# Editing a minibinder against ribosomal-protein-alanine acetyltransferase

The target is ribosomal-protein-alanine acetyltransferase from Methanoregula.

Target sequence: MIRPHDLALFPLPQIRRATPADIAAIVAIEKESFIDPWEQAVFLEALTYYPTTYFVAECDGAVVGFVVGGLEDTGENIYGHLCNLGVSPRYRRRGIAKLLVNRVEHQFALELATGVQLEVRVSNTTAQRFYRRMRYREVFGIEHYYANGEDAIVMMKWFRF

Starting binder: MFKSFFKNFKSYEEYMKALNKLLKLARYIEENGPDSEEIEKQLKIYSKLLRDFRREYYPFYRK

Predicted structure:
Amino acid sequence: MIRPHDLALFPLPQIRRATPADIAAIVAIEKESFIDPWEQAVFLEALTYYPTTYFVAECDGAVVGFVVGGLEDTGENIYGHLCNLGVSPRYRRRGIAKLLVNRVEHQFALELATGVQLEVRVSNTTAQRFYRRMRYREVFGIEHYYANGEDAIVMMKWFRF
Amino acid sequence: MFKSFFKNFKSYEEYMKALNKLLKLARYIEENGPDSEEIEKQLKIYSKLLRDFRREYYPFYRK
């Protein structure tokens, strides 16, 4: 039987709001993780525009992951957009991506979003399985969404209020 | 909310209409399954519109 303070013996990341001081570490993780990285200016602009839905994971004083969320108000509904998610390769398979996604989903719900949308490459079956486990469902595709001409799968999760 | 990313208010309105239509269709599909050729036609029309507006005006997605 695992007691609650036995779980505290495992080093857990701290999830917190991103600040401008985090941007260099976020960019480094982005460049390690993607062949088509966002530029630093995009991360800074997202932090300026969406500071409340932008989080980092911190282990031992180091930023090891990030999530960038946006809110899209259509007039009829508010939707969360999971814009970007990255975890340092050295810290993968420790549940950090799940913690980051849970945190941004909680904030989207607090901000009255009806649900969350995201896009993944049709070739990225690892990310597709991850989001399915997070209760996202594939709902439609977008032809030639990515710069290399690859299609996207749009996945959605709706909140209950 | 997204007005600072659009140089044209009409383009912002068109983006939001396309997004809203797509997400309502997505909710219908989750509840009922994909059930018609018409649903697929609508998804194609509005997904292309969403893509084209994002390419022009919206920086916060994988490129």

Every structure and every effect on binding here is computed from a model of the interface, not measured.

## Design 1: p.Met1Ser, p.Phe5Leu, p.Tyr61Ser, p.Lys63Arg

In the binder's opening loop, Met1 contacts target Tyr49, and Phe5 lies against target Glu45 and Tyr49. In its tail, Tyr61 contacts target Trp38 and Tyr145, and Lys63 pairs backbones with target Ala147. Is binding preserved, improved, or reduced following these edits?

Prediction: Preserved. Binder Ser61 hydrogen-bonds to target Tyr145, and the Arg63 backbone to target Arg121, perhaps offsetting lost aromatic packing. The starting binder remains the working design.

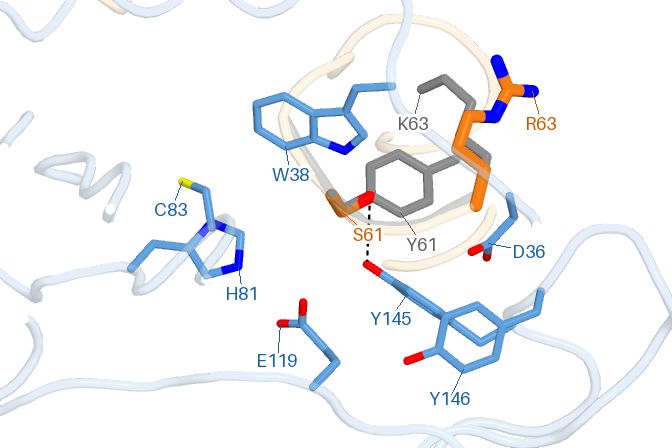
Edits p.Tyr61Ser and p.Lys63Arg, with old side chains gray, new ones orange, and target residues including Trp38 and Tyr145 blue. These views use one predicted model apiece and draw its polar contacts as dashes; the text goes by what most predictions agree on, which may be fewer bonds.

## Design 2: p.Asn20Tyr, p.Leu22Ala, p.Tyr58Phe

On binder helix 1, Asn20 hydrogen-bonds to target Thr74 and Glu76, and Leu22 touches target Phe140. The tail's Tyr58 hydrogen-bonds to target Glu72 and His81. Claim: this variant binds better than the working design. Agree or disagree?

Prediction: Disagree; it's about equal. Those hydrogen bonds disappear, but each replacement still packs against the target, suggesting the bonds are dispensable. The edits are dropped.

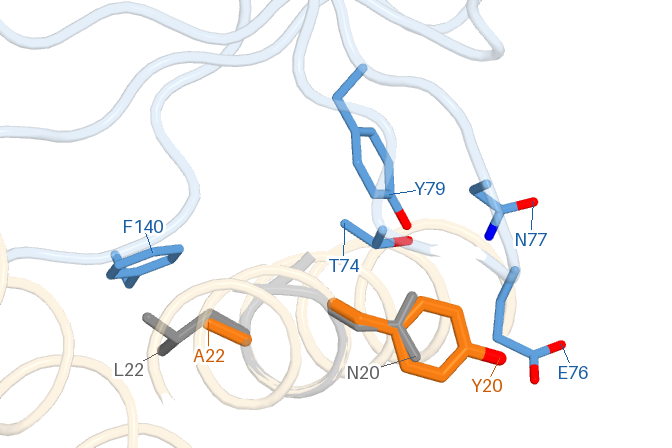
Edits p.Asn20Tyr and p.Leu22Ala with target Thr74, Glu76 and Phe140.

## Design 3: p.Phe2Ile, p.Leu23Phe, p.Tyr61Ser, p.Lys63Arg

Binder Phe2 grazes target Tyr49, Tyr50 and Glu72, while Leu23 in helix 1 rests on target Tyr79, Gln117 and Met156. The tail edits repeat those of design 1. Is binding worse or better?

Prediction: Better, and this becomes the working design. Binder Phe23 keeps leucine's partners, and its broader ring may cover these strands more fully. Ser61 and Arg63 bond through their backbones to target Trp38 and Arg121. No single edit can take the credit.

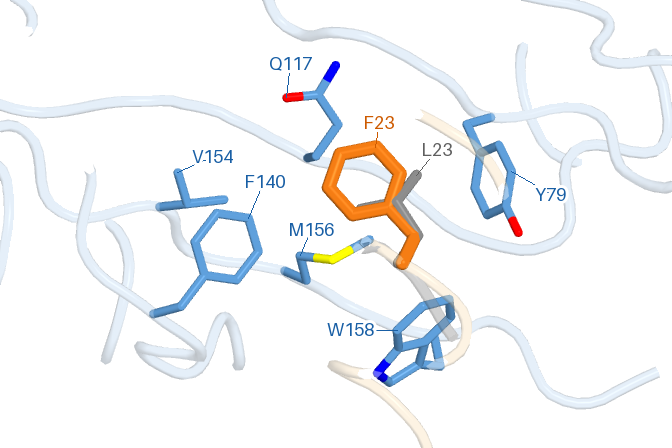
Edit p.Leu23Phe with target Tyr79, Gln117 and Met156.

## Design 4: p.Leu19Thr, p.Ser47Leu, p.Lys48Ile, p.Arg54Asp

Binder Leu19 touches target Glu72 and Thr74. On helix 2, Ser47 meets target Phe140 and Ile142, Lys48 has no steady partner, and Arg54 forms salt bridges with target Glu72 and Glu119. Does this variant lose or gain affinity?

Prediction: It loses a great deal and is discarded. The model cannot place the binder reliably, so new contacts are unknown. Repulsion between Asp54 and the target's glutamates is one plausible cause.

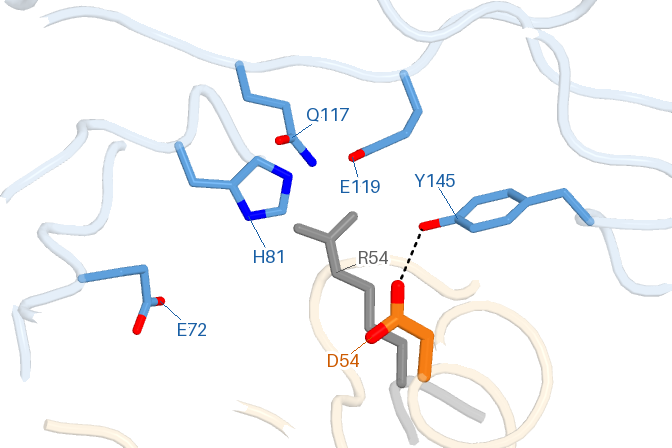
Edit p.Arg54Asp with target Glu72 and Glu119.

## Design 5: p.Lys44Met, p.Lys48Leu, p.Arg54Met

Binder Lys44 and Lys48 hardly engage the target. Arg54, besides its salt bridges, hydrogen-bonds to target Gln117 and Tyr145. Is binding preserved, improved, or reduced without these positive charges?

Prediction: Preserved. Binder Met54 lies against target Glu119 and Tyr145, while Met44 and Leu48 find no steady partner. A long, flexible, neutral chain can apparently stand in for arginine. The working design stays.

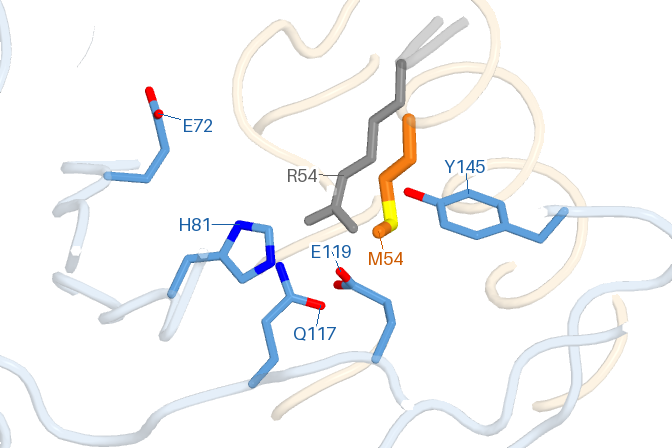
Edit p.Arg54Met with target Gln117, Glu119 and Tyr145.

## Design 6: p.Phe5Leu

Binder Phe5 leans on Glu45 and Tyr49 of a target helix. Claim: p.Phe5Leu alone makes a better binder than the working design. Agree or disagree?

Prediction: Agree, it binds better, and the edit is kept. Leu5 touches only target Tyr49. Elsewhere, binder Glu30 gains a salt bridge to target Arg137, and Ser61 a hydrogen bond to target Glu119. The smaller side chain may let the binder settle better, though design 1 included it without benefit, so context seems to matter.

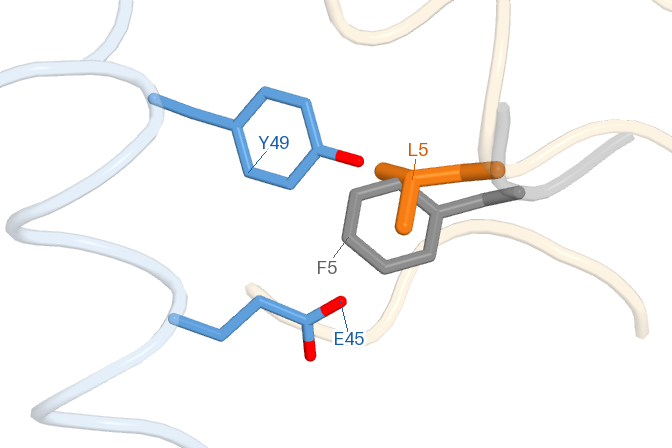
Edit p.Phe5Leu with target Glu45 and Tyr49.

## Design 7: p.Arg54Phe, p.Arg55Lys, p.Arg63Val

Binder Arg54 pairs with target Glu72 and Glu119, Arg55 bonds to the backbone of target His144, and the Arg63 backbone bonds to target Arg121. Is binding worse or better with these arginines replaced?

Prediction: Worse, so the edits are dropped. Binder Phe54 meets target His81 and Tyr145, Val63 also meets that tyrosine, and Lys55 lets go. Since methionine is tolerated at 54, a rigid ring there or the combined loss of polar contacts may be responsible.

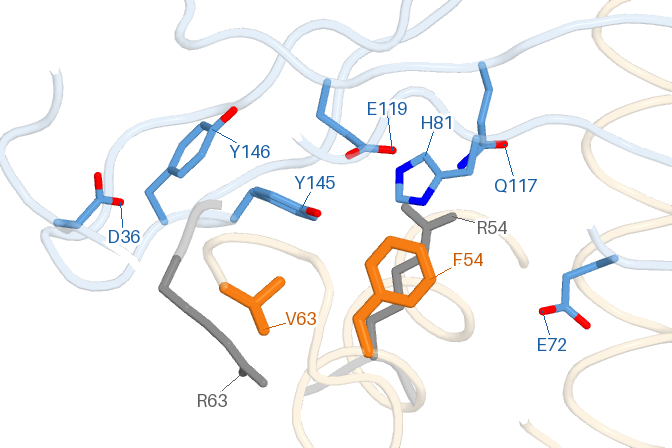
Edits p.Arg54Phe and p.Arg63Val with target His81, Glu119 and Tyr145.

## Design 8: p.Met1Asn, p.Asn20Glu, p.Glu30Val

Binder Met1 brushes target Tyr49, and Asn20 hydrogen-bonds to target Thr74, Glu76, Asn77 and Tyr79. Binder Glu30, further along helix 1, bonds to target Arg137 and Trp158. Does this variant lose or gain affinity?

Prediction: It gains affinity and becomes the working design. Binder Glu20 packs more widely along the target loop and keeps most of the hydrogen bonds, despite the like charge of target Glu76. Val30 rests on target Arg137 and Trp158, and Phe23 now reaches target Gly115 and Val116. Closer seating of helix 1 may explain the joint gain.

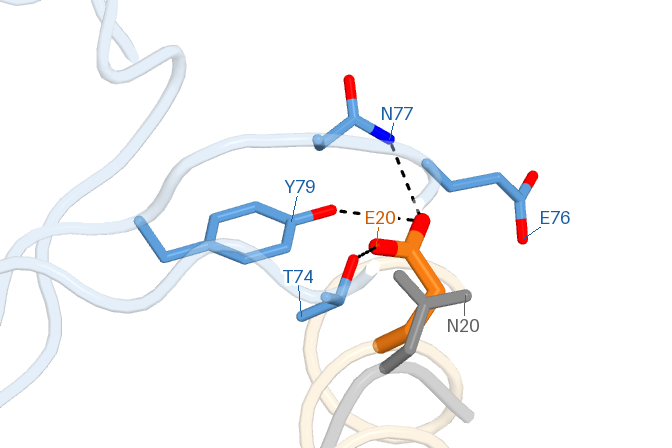
Edit p.Asn20Glu with target Thr74, Glu76, Asn77 and Tyr79.

## Design 9: p.Ile2Asn, p.Tyr58His, p.Phe60Asn

Binder Ile2 touches target Tyr49, Tyr50 and Glu72, and Tyr58 bonds to target His81. The tail's Phe60 nestles among target Val42, Glu45, Ala46, Tyr49, Tyr50 and Cys83. Is binding preserved, improved, or reduced?

Prediction: Greatly reduced, and nothing is kept. Binder His58 still touches target His81, but Asn2 disengages and Asn60 shifts to bond with target Trp38 and Glu119. Small polar residues probably cannot replace hydrophobic packing around the target helix.

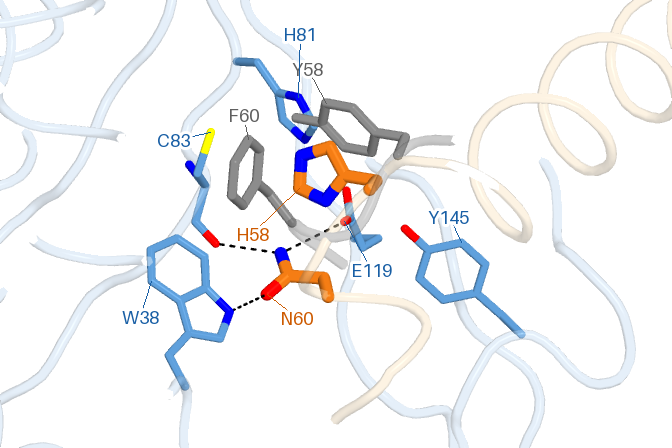
Edits p.Phe60Asn and p.Tyr58His, with the old binder overlaid on the new pose, near target Trp38, His81 and Glu119.

## Design 10: p.Arg27Lys

Arg27 of binder helix 1 lies against target Trp158. Claim: p.Arg27Lys makes a better binder. Agree or disagree?

Prediction: Disagree; it's about equal. Lysine touches the same ring, so either long, positive side chain seems to serve. Arg27 stays.

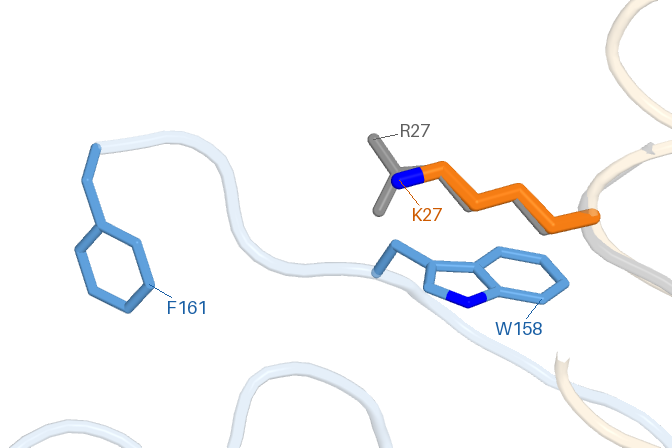
Edit p.Arg27Lys with target Trp158 and Phe161.

## Design 11: p.Leu22Ala, p.Leu43Glu, p.Tyr58Gln, p.Arg62Lys

Binder Leu22 and Leu43 touch target Phe140, and Tyr58 meets target His81. The tail's Arg62 forms a salt bridge with target Glu30 and contacts target Phe34, Asp36, Asn84 and Tyr146. Is binding worse or better with these edits?

Prediction: Far worse, and they are discarded. Binder Lys62 trades that network for a backbone bond to target Cys83, while Gln58 bonds to target Glu72 and His81. Placing charged Glu43 against target Phe140 and losing the ring at 58 are plausible costs, though neither is isolated.

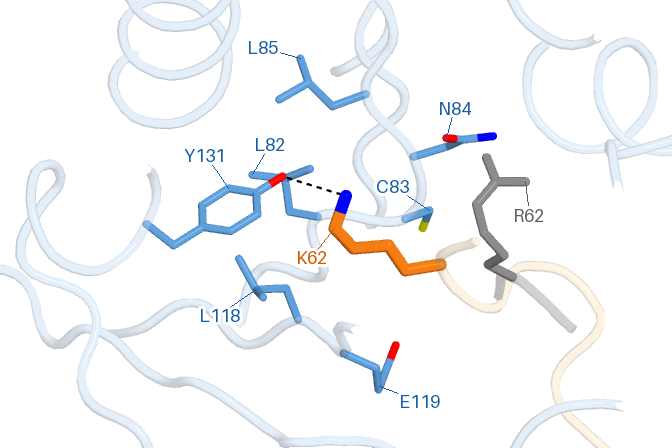
Edit p.Arg62Lys with target Cys83 and Asn84.

## Design 12: p.Arg55Lys

Arg55 of binder helix 2 hydrogen-bonds to the backbone of target His144. Does the p.Arg55Lys variant lose or gain affinity?

Prediction: Neither. Lysine makes no lasting contact, so the bond appears dispensable, and design 7's loss more likely involves its other edits. Arg55 stays.

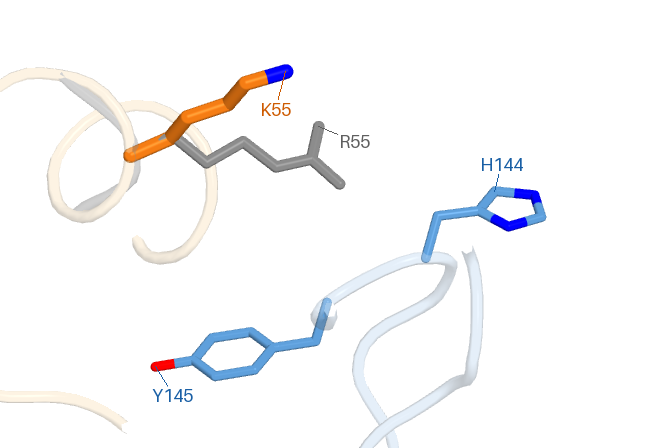
Edit p.Arg55Lys with target His144 and Tyr145.

## Design 13: p.Asn1Arg, p.Glu20Gly, p.Arg63Lys

Binder Asn1 skims target Tyr49, Glu20 bonds to target Thr74, Asn77 and Tyr79, and the Arg63 backbone bonds to target Arg121. Is binding preserved, improved, or reduced?

Prediction: Reduced, so the working design stands. Binder Arg1 settles on target Tyr49, but Gly20 scarcely reaches the target loop and Lys63 loses the backbone bond. Glycine is a likely contributor, since it lacks a side chain and tends to destabilize helices.

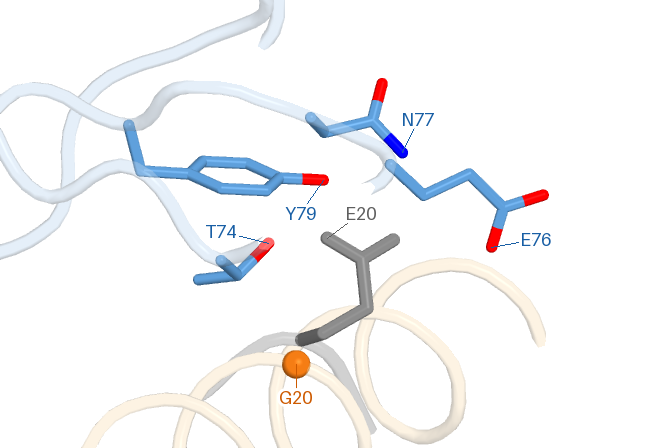
Edit p.Glu20Gly with target Thr74, Asn77 and Tyr79.

## Design 14: p.Met16Leu, p.Phe23Ile, p.Arg54Glu, p.Tyr58Gln

Binder Met16 touches target Glu72 and Thr74, and Phe23 spans target Tyr79, Gly115 to Gln117, Met156 and Trp158. Arg54 pairs with target Glu119, and Tyr58 with target His81. Claim: this variant binds better. Agree or disagree?

Prediction: Disagree; it binds far worse and is dropped. Binder Leu16 and Ile23 cover less of the target, Gln58 leaves target His81, and Glu54 sits near the like charge of target Glu119. Repulsion and thinner packing probably add up.

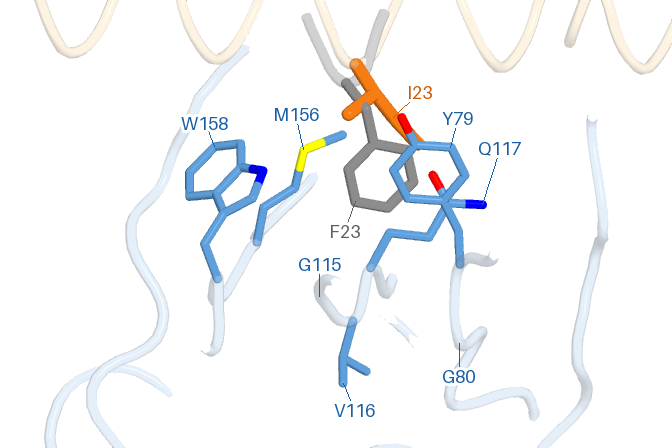
Edit p.Phe23Ile with target Tyr79, Gln117, Met156 and Trp158.

## Design 15: p.Leu5Phe, p.Phe23Asn, p.Arg51Leu, p.Arg62Tyr

Binder Leu5 touches target Tyr49, and Phe23 covers the target strands. Arg51 of helix 2 contacts target Ile142, Glu143 and Tyr145, and Arg62 pairs with target Glu30. Is binding worse or better with these edits?

Prediction: Far worse, and none is kept. Binder Asn23 retains only target Tyr79, Leu51 loses the bond to the target Glu143 backbone, and Tyr62 hardly engages. Phe5 regains target Glu45 but reverses a favorable edit. Lost hydrophobic cover at 23 is a likely part of the cost.

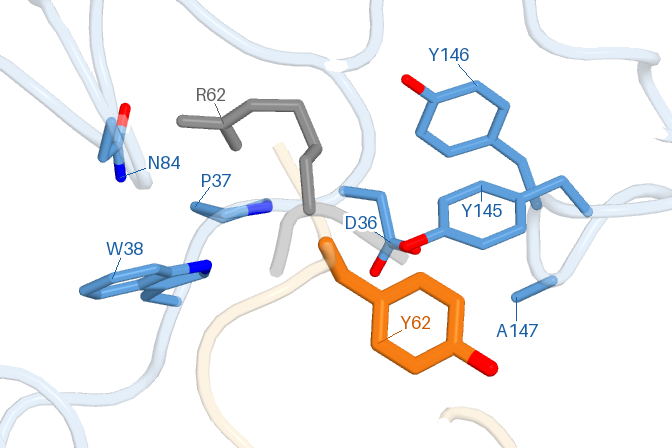
Edit p.Arg62Tyr with target Asp36, Tyr145 and Tyr146.

## Design 16: p.Arg62Phe

Binder Arg62 has its salt bridge to target Glu30, hydrogen bonds to target Asp36 and Asn84, and packing against target Phe34 and Tyr146. Does the p.Arg62Phe variant lose or gain affinity?

Prediction: Neither. Binder Phe62 only brushes target Tyr145 and Tyr146, while Arg63 gains contact with target Trp38. The contacts do not readily explain why losing so much costs so little. Arg62 stays.

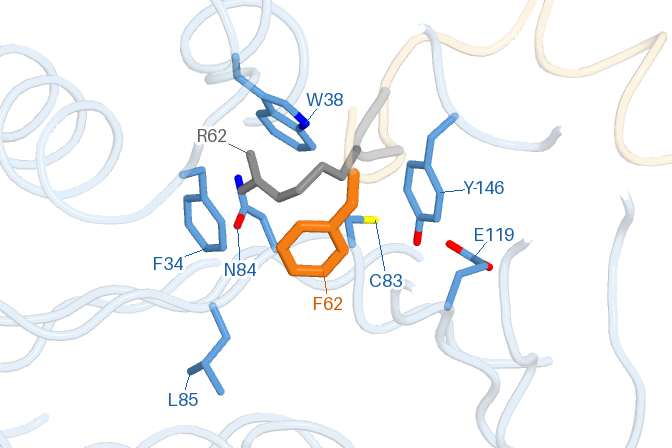
Edit p.Arg62Phe with target Phe34, Trp38, Asn84 and Tyr146.

## Design 17: p.Leu43Ile

Leu43 of binder helix 2 rests on target Phe140. Is binding preserved, improved, or reduced following p.Leu43Ile?

Prediction: Preserved. Isoleucine meets the same ring, suggesting that either hydrophobic shape fits. Leu43 stays.

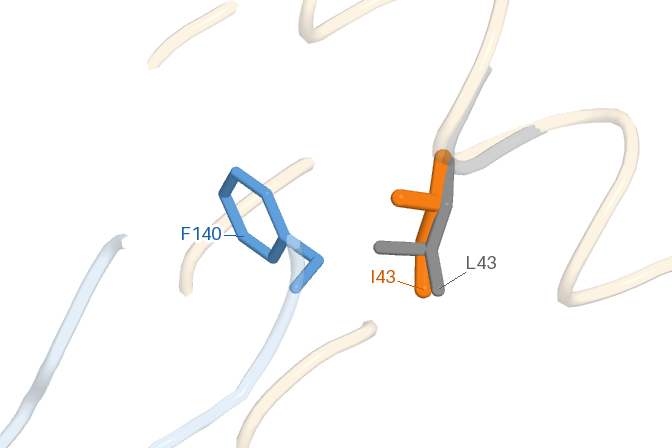
Edit p.Leu43Ile with target Phe140.

## Design 18: p.Glu20Asp, p.Ser47Ala, p.Tyr58Ile, p.Arg62Phe

Binder Glu20 lies along the target's Thr74 loop, Ser47 touches target Phe140, Tyr58 bonds to target His81, and Arg62 pairs with target Glu30. Claim: this variant binds better. Agree or disagree?

Prediction: Disagree; it binds far worse and is discarded. Binder Asp20 keeps the hydrogen bonds but packs less, Ala47 still meets target Phe140, and Ile58 loses target His81. Since p.Arg62Phe alone is neutral, positions 58 and 20 are the likelier causes.

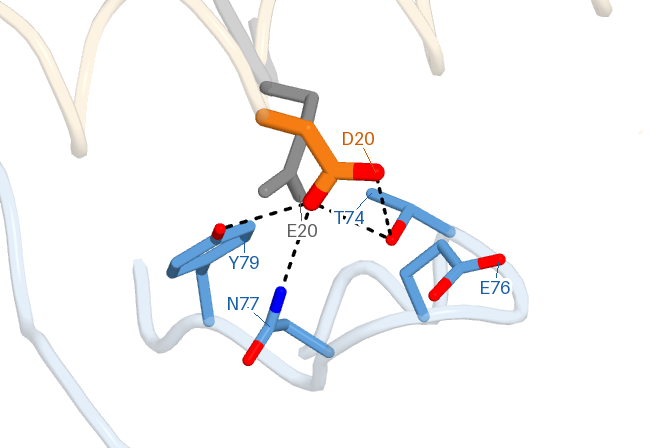
Edit p.Glu20Asp with target Thr74, Asn77 and Tyr79.

## What this target wants from a binder

The best overall is design 8, predicted to bind far better than the start, with a confidently modelled interface. It carries p.Met1Asn, p.Phe2Ile, p.Phe5Leu, p.Asn20Glu, p.Leu23Phe, p.Glu30Val, p.Tyr61Ser and p.Lys63Arg.

Final binder: NIKSLFKNFKSYEEYMKALEKLFKLARYIVENGPDSEEIEKQLKIYSKLLRDFRREYYPFSRR

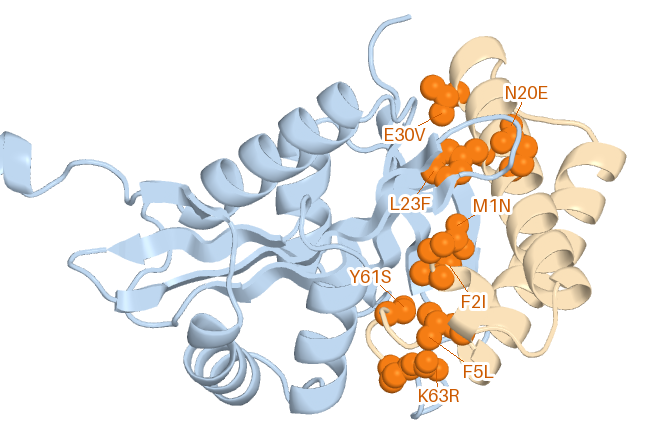
The final complex, with the target pale blue, the binder pale orange, and side chains that differ from the start as orange spheres.

On binder helix 1, the predictions favor broad packing: phenylalanine at 23 across the target strands, glutamate at 20 along the target's Thr74 loop, and valine at 30 against target Arg137 and Trp158. Around target Tyr49, they favor hydrophobic binder residues: Ile2, Leu5 and Phe60. Only Leu5 has its benefit isolated; the other preferences are inferred from combined edits.

The predictions also favor tyrosine or phenylalanine at binder position 58 beside target His81, arginine or methionine at 54 near target Glu119 and Tyr145, and leucine or isoleucine at 43 on target Phe140. They tolerate lysine at binder position 27 or 55, and phenylalanine at 62.

They disfavor binders with an acid at 43 or 54, asparagine at 2 and 60, isoleucine or asparagine at 23, glycine or aspartate at 20, or histidine, glutamine or isoleucine at 58, although each of these appears only alongside other edits.